The surface our binder covers on CutA, the divalent-cation tolerance protein, is a patchwork of helix, strand and loop. The end of a helix runs into a loop bearing a proline, a tyrosine and a glutamate, and nearby strands supply further aromatic and acidic side chains. The binder is a nanobody of 122 residues. Every structure and effect on binding here is a computed estimate, plausible but never measured.

Here is the target: MSQYMMIVTTTARMQDASRIAERLVEQHLAGCVQIAGPMLSTYRWENEIQRSEEYMVIIKSRADLYEQVETAIKEIHPYEVPEIVGINVEAGSNEYLGWLAGELRKEQM

And here is the starting nanobody: QVQLVETGGGLVQPGGSLRLSCTASGYTFKFSVMNWVRQAPGKGLEWLSGINGSGGYIYYVDSVKGRFTISRDNAKNTLYLQMNSLQPDDTAVYFCARGARPSGDIERFAYWGQGTQVTVSS

Co-folded model of the target and the binder:
């Protein structure tokens, strides 16, 4: 039974988010990538509170692909330390997950 | 500690070329996001270009796109700026800088070199 994963990253510009989305779908590392935003991010960096506008990139993939997804994102991500986190899918409709499985690279097992 | 040293500036005639180098010391150069910034006489700082650690993400401001090329050699801890078709309004002090991302938000760059002078004059 495959373990599916939502993977999240963020960018400052829509065009950077779009480039990541297209790369991942073209490489069959994601079945679908959604871009949401703009959103306001608040964080501490260099001992100062920073506020910036960002776009959330929501990547529908599989847990065994996480490292390949992370590597592909880091290759073209504009940030030195990009947010890249994975969230396991606990449940989903069989029809949707079946479609997602068909769009992704084959499992090695 | 992070240190950045620019070299390669000088006097060049209009239409000429120069290649700037920035040598970094420290253990994280290959993961760093690096930038070129310039300051013309009597003007503010102008962000020109940025490159991520892999070289897979490169950005240029429109005024230099097509004329300037940013690159890096991670084995030599060195950042480069190839400048072609130089004109008198390219006269400036050129700085390399390390920041969290390539962006025009220059105030957020944490580490700067001392700069190298480029003068374009007939």
């Amino acid at each position: 039974m495959s373990q599916y994963m939502m993977i999240v990253t963020t960018t400052a510009r829509m065009q950077d988010a779009s480039r990541i989305a297209e790369r991942l779908v073209e490489q069959h590392l994601a079945g679908c990538v959604q871009i949401a935003g703009p959103m306001l991010s608040t964080y501490r960096w260099e001992n100062e509170i920073q506020r910036s506008e960002e776009y959330m990139v929501i990547i529908k993939s599989r847990a065994d692909l996480y490292e390949q997804v992370e590597t592909a994102i880091k290759e073209i991500h504009p940030y030195e330390v990009p947010e890249i986190v994975g969230i396991n899918v606990e449940a989903g409709s069989n029809e949707y997950l079946g479609w997602l499985a068909g769009e992704l690279r084959k499992e090695q097992m | 500690q992070v240190q950045l040293v620019e070299t390669g500036g000088g006097l060049v005639q209009p239409g000429g070329s120069l290649r700037l180098s920035c040598t970094a010391s420290g253990y994280t150069f290959k993961f760093s996001v690096m930038n070129w910034v310039r300051q013309a006489p009597g003007k503010g700082l102008e962000w020109l270009s940025g490159i991520n650690g892999s070289g897979g993400y490169i950005y240029y401001v429109d005024s230099v796109k097509g004329r300037f090329t940013i690159s890096r050699d991670n084995a030599k801890n060195t950042l480069y700026l190839q400048m072609n078709s130089l004109q008198p309004d390219d006269t400036a002090v050129y700085f390399c800088a390390r920041g969290a991302r390539p962006s025009g938000d220059i105030e957020r760059f944490a580490y700067w070199g001392q700069g190298t002078q480029v003068t374009v004059s007939s």

Numbering runs sequentially along each chain, without any antibody scheme. Mutations are always in the binder, within its loops CDR1, CDR2 and CDR3. Each step is compared with the parent sequence, the best design up to that point.

We begin with Ser32Ala and Arg108Ala, which together seem to hurt predicted binding. In the parent, Ser32 of CDR1 only grazes target Glu80, while Arg108 of CDR3 hydrogen-bonds to target Gln50 and the backbone of Arg51. Alanine cannot supply those bonds, so Arg108 is the likelier loss, although the variant cannot be placed reliably enough to check.

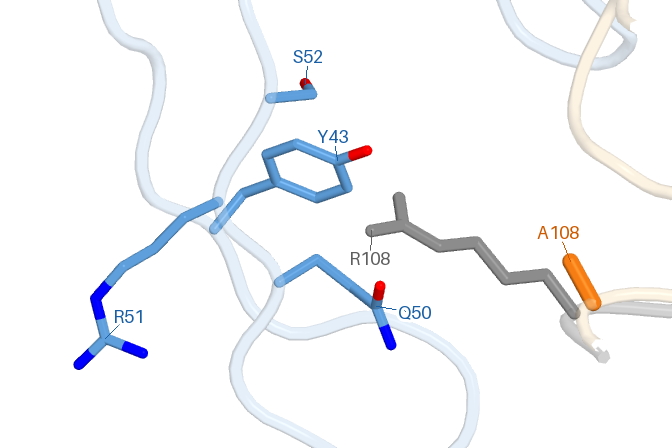
Arg108Ala beside target Gln50 and Arg51, with the old side chain in gray, the new one in orange and target residues in blue. Throughout, dashed lines are the polar contacts of just the one model drawn; the description keeps to bonds found in a majority of the models.

If Val33Ala and Ala100Gly are applied to the binder, binding is expected to go down sharply. Val33 of CDR1 rests against target Tyr79 and Glu80. Ala100 of CDR3 leans on target Trp45 and shares a backbone hydrogen bond with Glu80. No dependable pose emerges for the variant, perhaps because both mutations remove nonpolar surface and glycine also loosens the loop.

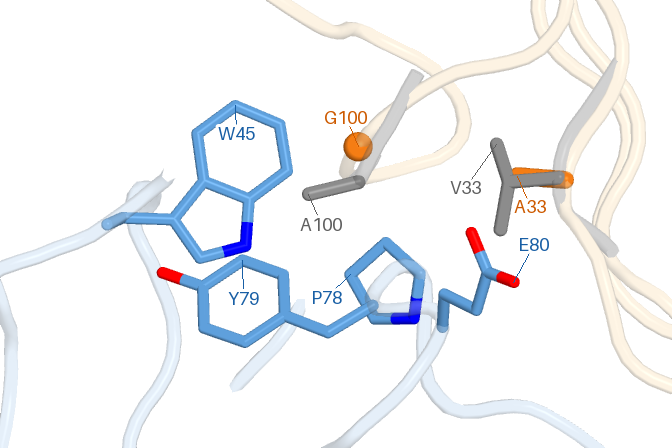
Ala100Gly and Val33Ala, laid onto the parent's pose, near target Trp45, Tyr79 and Glu80.

Swapped into the parent sequence, Gly56Val and Arg98Phe severely impair modelled binding. The backbone of Gly56, in CDR2, hydrogen-bonds to target Arg19, and Arg98, in CDR3, forms a salt bridge with target Glu80. Phenylalanine has no charge to offer, and a branched valine may fit poorly where glycine sat. With the new pose uncertain, either could be responsible.

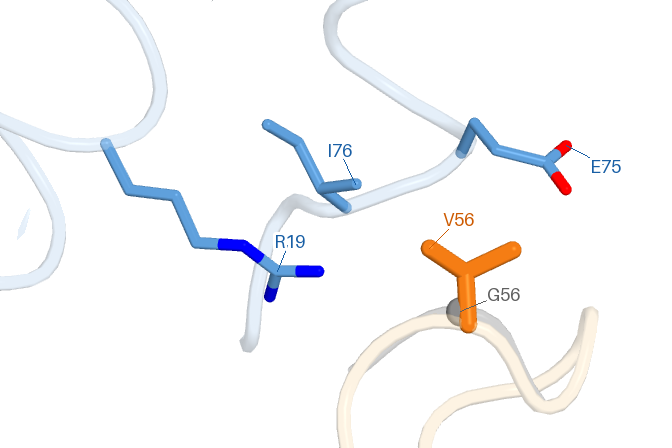
Gly56Val, laid onto the parent's pose, near target Arg19, Glu75 and Ile76.

After Gly56His and Arg101Met, the binder is predicted to hold the target far more loosely than its parent does. Arg101 of CDR3 lies against target Tyr79 and hydrogen-bonds to it. Methionine keeps a long chain but lacks the polar tip, while histidine adds bulk near target Arg19. Again there is no trustworthy pose, and we keep the starting design.

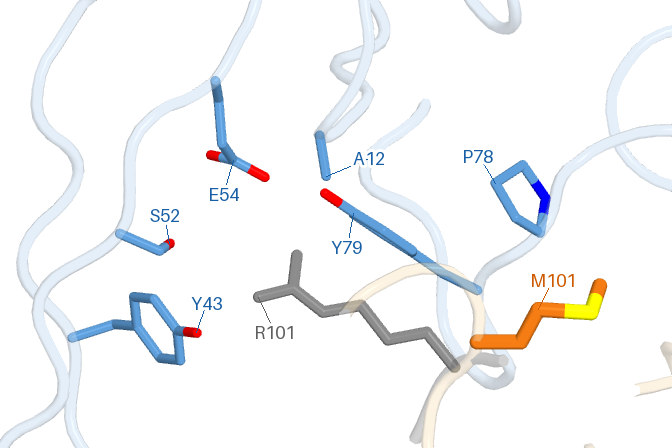
Arg101Met, laid onto the parent's pose, among target Tyr43, Glu54, Pro78 and Tyr79.

As a variant of the parent sequence, Phe31Asn with Ala110Lys is a stronger predicted binder. Position 31, in CDR1, merely brushes target Glu80 before and after. In CDR3, Lys110 keeps alanine's contact with target Glu46 and adds a salt bridge to it, a plausible source of the gain, though the mutations are not separated. Elsewhere, the backbone of binder Val33 gains a hydrogen bond to target Glu80, and binder Arg101 loses its bond to target Tyr79. Both mutations are carried forward.

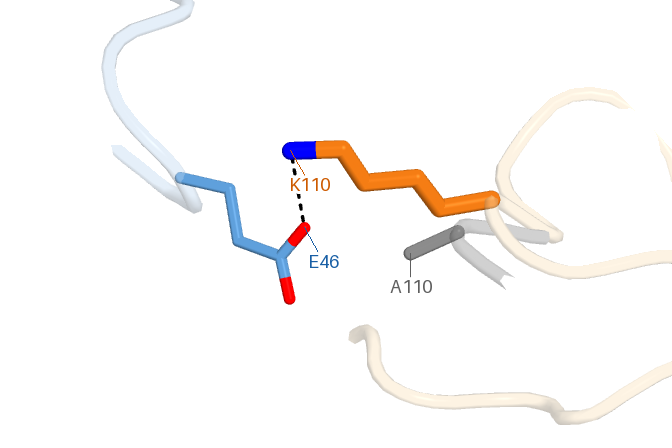
Ala110Lys beside target Glu46.

The combination of Val33Leu and Pro102Gly seems to hurt computed binding. Leucine keeps the backbone bond to target Glu80, but its packing shifts from Tyr79 and Glu80 to neighbouring Pro78. Position 102, in CDR3, touches the target only lightly as either proline or glycine. The cost may lie in the shifted packing or in a more flexible loop.

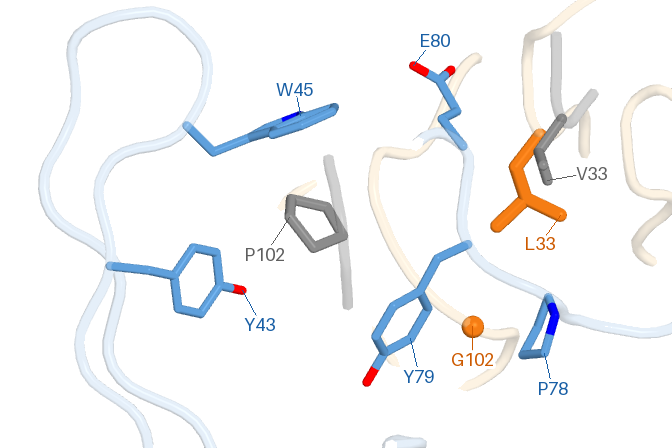
Val33Leu and Pro102Gly near target Pro78, Tyr79 and Glu80.

If we apply Pro102Phe and Tyr111Lys, both in CDR3, predicted binding goes down. Phenylalanine settles against target Pro78, where proline only skimmed Tyr79, and position 111 has no steady partner in either form. Meanwhile, binder Val33 loses its backbone bond to target Glu80, which suggests that new packing in one place can disturb a neighbour.

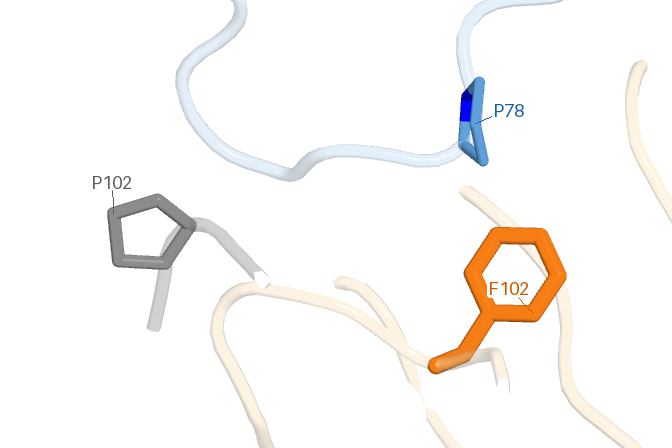
Pro102Phe beside target Pro78, with the parent laid onto the new pose.

Introduced into the parent sequence, Tyr57Arg and Arg108Asn greatly impair computed binding. Tyr57 of CDR2 hydrogen-bonds to target Arg13 and nestles against Asp16, Ile76 and Pro78, while binder Arg108 reaches the backbone of target Arg51. The variant has no reliable placement. Arginine is probably a poor substitute for the ring, and asparagine may be too short to reach.

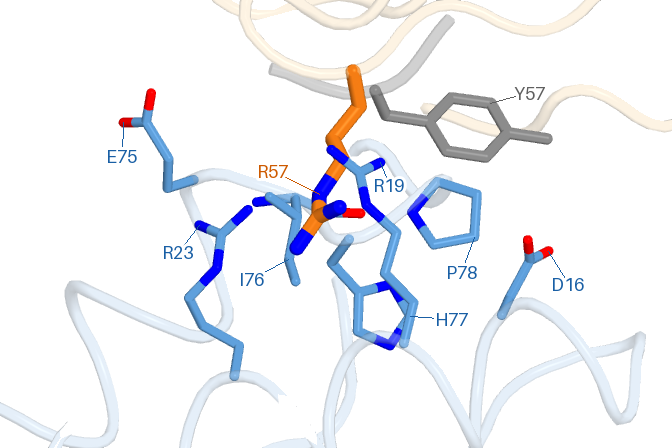
Tyr57Arg, laid onto the parent's pose, near target Asp16, Arg19, Ile76 and Pro78.

After Tyr57Arg and Gly99Ser, the modelled hold on the target is far looser than the parent's. Gly99 of CDR3 makes only glancing contact with target Glu80, and the new pose is unresolved. Tyr57Arg is common to this step and the previous one, so suspicion falls on it: it removes the ring and brings a positive charge near target Arg13 and Arg19.

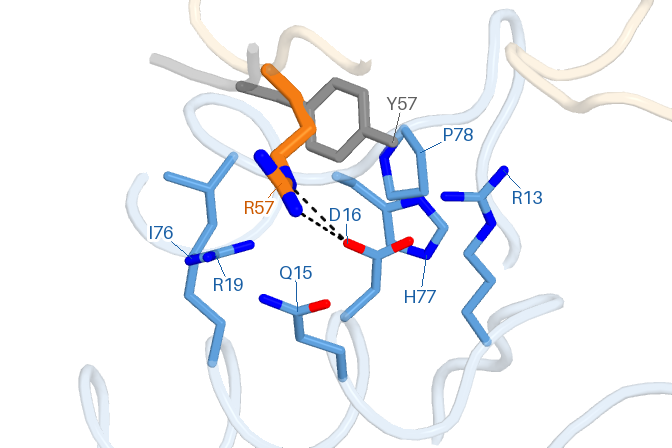
Tyr57Arg among target Arg13, Asp16, Arg19, Ile76 and Pro78.

As a single mutation of the parent sequence, Pro102Arg gives a stronger predicted binder. Where proline hardly met target Tyr79, arginine lies against both Tyr79 and Ala12. Next door, binder Arg101 gains a backbone-to-backbone hydrogen bond with target Glu80. The new arginine forms no salt bridge, so its reach and the extra backbone bond are the likelier benefits. It joins the parent sequence.

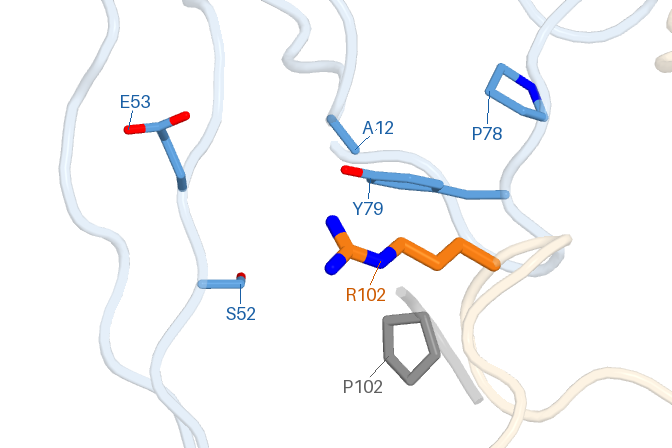
Pro102Arg near target Ala12, Pro78 and Tyr79, with the parent laid onto the new pose.

The Arg102Met mutation seems to hurt predicted binding badly. Methionine makes a backbone bond to target Pro78 but gives up the packing on Ala12 and Tyr79. Binder Arg101 loses its contact with target Trp45 and its backbone bond to Glu80, and binder Gly56 lets go of target Arg19. New contacts from binder Tyr57 to target Asp16 and Arg19 apparently cannot compensate.

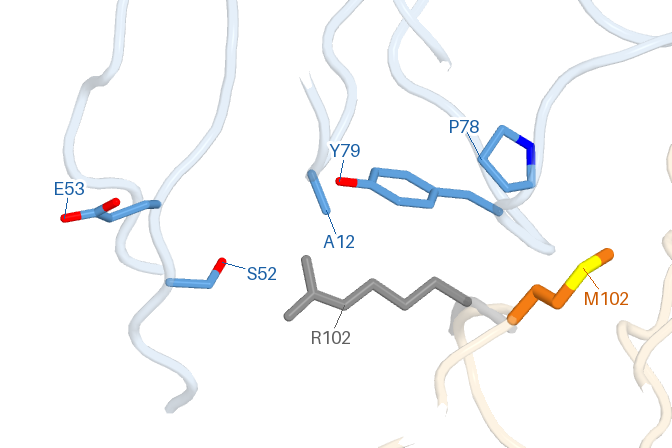
Arg102Met near target Ala12, Pro78 and Tyr79.

If Tyr59Gln and Gly99His are applied, binding is expected to fall. Tyr59 of CDR2 rests on target Arg13, as aromatic rings often do with arginine, whereas glutamine scarcely reaches it. Histidine does no more for target Glu80 than glycine did. Binder Tyr57 gains a hydrogen bond to target Asp16, but binder Arg101 comes off target Trp45, so lost packing may explain the decline.

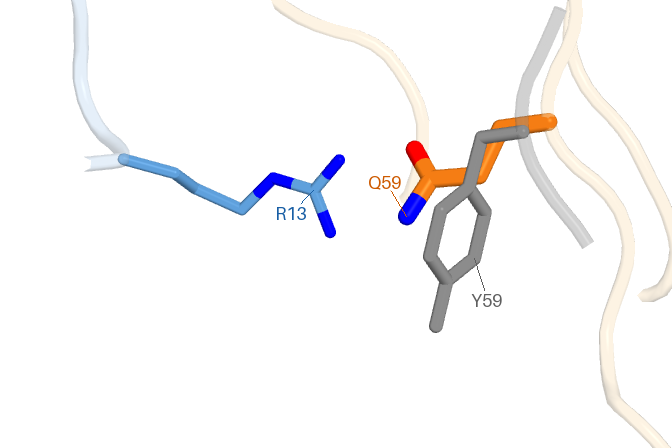
Tyr59Gln beside target Arg13.

Swapped into the parent sequence, Val33Leu and Arg102Glu impair modelled binding. Leucine still touches target Glu80 but loses the backbone bond, and glutamate keeps target Tyr79 while losing Ala12. Notice that this variant reverses a charge yet suffers less than the methionine variant did, so charge alone is unlikely to explain position 102.

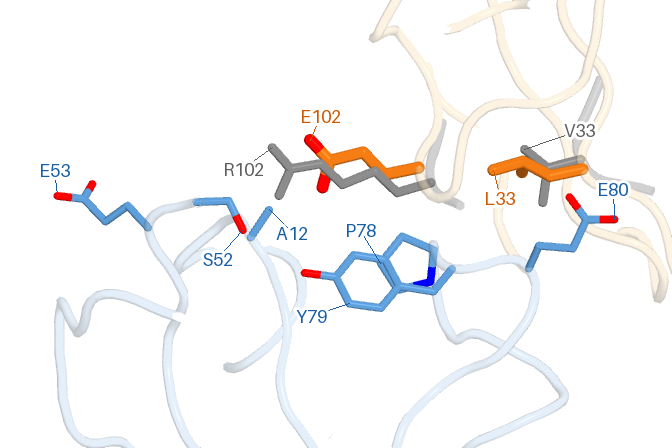
Arg102Glu and Val33Leu near target Ala12, Tyr79 and Glu80.

After Val33Ala alone, the binder is predicted to grip far more loosely than its parent. Valine both packs against target Glu80 and bonds to it through the backbone; with alanine, no convincing pose remains. Here we can assign the loss to one side chain, whose small nonpolar branch probably helps seat CDR1 against the target loop.

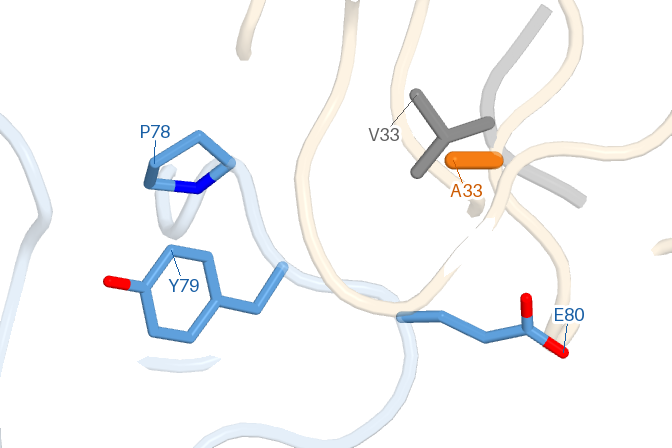
Val33Ala near target Pro78, Tyr79 and Glu80.

The variant carrying Ala100Gly and Arg102Pro is a weaker computed binder than the parent sequence. Proline rests on target Pro78 in place of arginine's partners, Ala12 and Tyr79. Glycine makes a backbone bond with target Glu80, which alanine only brushes in this parent, but binder Arg101 loses its own bond there and its packing against target Trp45. Binder Arg108 also trades contact with target Gln50 for a hydrogen bond to Tyr43. As with methionine, removing Arg102 appears to unsettle its neighbour, though glycine may contribute.

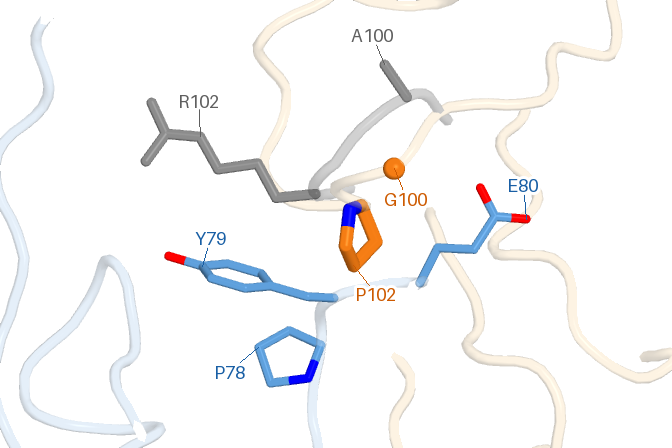
Arg102Pro and Ala100Gly near target Pro78, Tyr79 and Glu80, with the parent laid onto the new pose.

Together, Val33Asn and Tyr57Asn seem to hurt predicted binding a great deal. Binder Val33 sits against target Glu80, and binder Tyr57 covers target Ile76 and Pro78. A short polar amide presumably replaces neither well, although the variant's pose is too uncertain to show how.

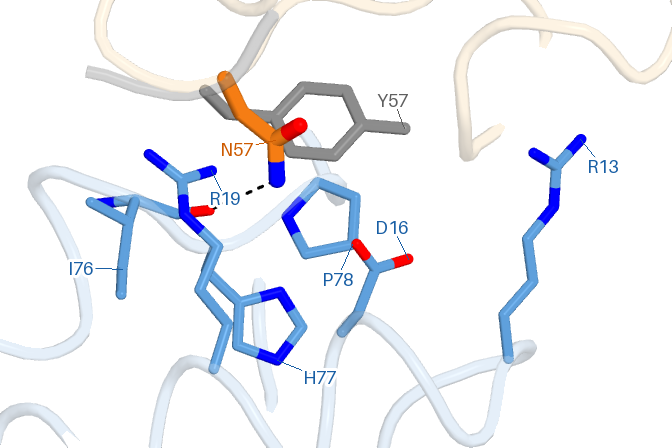
Tyr57Asn near target Asp16, Ile76 and Pro78.

If Ser54Tyr and Ser103Val are applied to the binder, binding is expected to go up sharply. In CDR2, Ser54 hydrogen-bonds to the backbone of target Glu75; tyrosine instead lays its ring against Lys74 and Glu75 at the end of the helix. In CDR3, Ser103 only skims target Pro78, whereas valine bonds to it backbone to backbone. The rest of CDR2 gains hydrogen bonds too: Asn52 to the backbone of target Lys74, Gly56 to that of target Glu75, and Tyr57 to target Asp16. Both loops appear better seated, though we cannot divide the credit, and both mutations are carried forward.

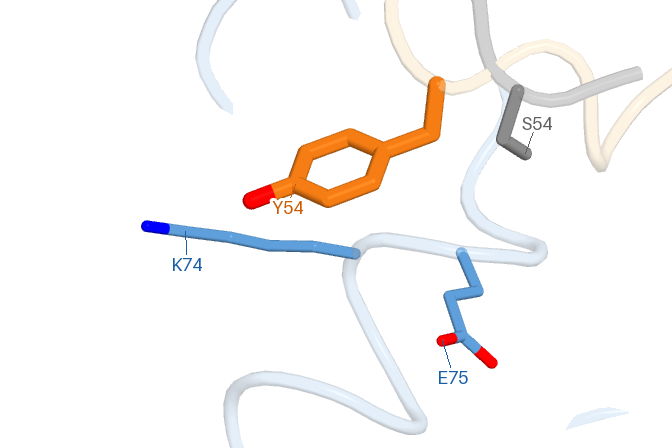
Ser54Tyr beside target Lys74 and Glu75.

Swapped into the parent sequence, Tyr54Phe and Gly56Tyr impair modelled binding. Phenylalanine covers target Lys74 and Glu75 much as tyrosine does. The new Tyr56 leans on target Glu75 but forfeits glycine's backbone bond to it. That makes position 56 the likelier cause, although the missing hydroxyl at 54 could also matter.

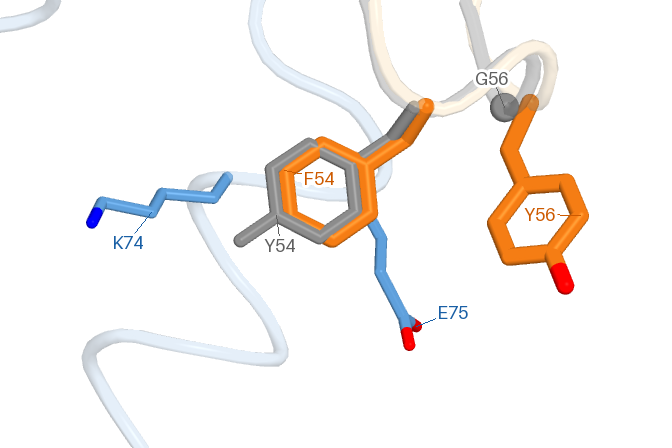
Tyr54Phe and Gly56Tyr beside target Lys74 and Glu75.

That leaves us with a best design carrying Phe31Asn, Ser54Tyr, Pro102Arg, Ser103Val and Ala110Lys. It is predicted to bind far better than the starting nanobody, with moderate confidence in the modelled interface.

Here is its sequence: QVQLVETGGGLVQPGGSLRLSCTASGYTFKNSVMNWVRQAPGKGLEWLSGINGYGGYIYYVDSVKGRFTISRDNAKNTLYLQMNSLQPDDTAVYFCARGARRVGDIERFKYWGQGTQVTVSS

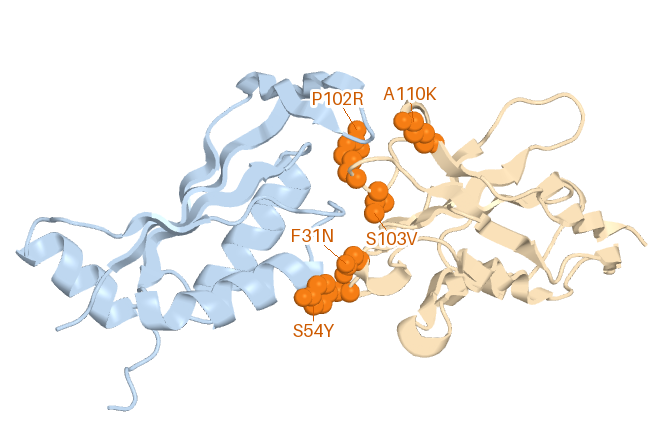
The whole final complex, with the target in pale blue, the binder in pale orange and the side chains that differ from the start as orange spheres.

So what does CutA want from a binder? The predictions favor a close fit around the target loop from Pro78 to Glu80. Valine suits binder position 33, where it meets target Glu80, and binder Arg98 supplies that glutamate with a salt bridge. Long arginines suit binder positions 101 and 102: the first lies across target Tyr43, Trp45 and Tyr79 and pairs with Glu54, while the second spans target Ala12 and Tyr79. Backbone bonds from binder Val33, Arg101 and Val103 complete this core.

At the end of the target helix, the predictions favor tyrosines at binder positions 54 and 57, one over target Lys74 and Glu75, the other over Asp16, Ile76 and Pro78, with binder Asn52 and Gly56 bonding to the target backbone. Toward the edges, they favor a lysine at 110 facing target Glu46 and an arginine at 108 beside target Gln50.

The clearest things to avoid are alanine at 33 and methionine at 102, each of which causes a large predicted loss alone. The evidence from paired mutations is less direct, but every variant that enlarges Gly56, removes the ring of Tyr57, shortens Arg108 or puts leucine at 33 is also predicted to bind more weakly than its parent.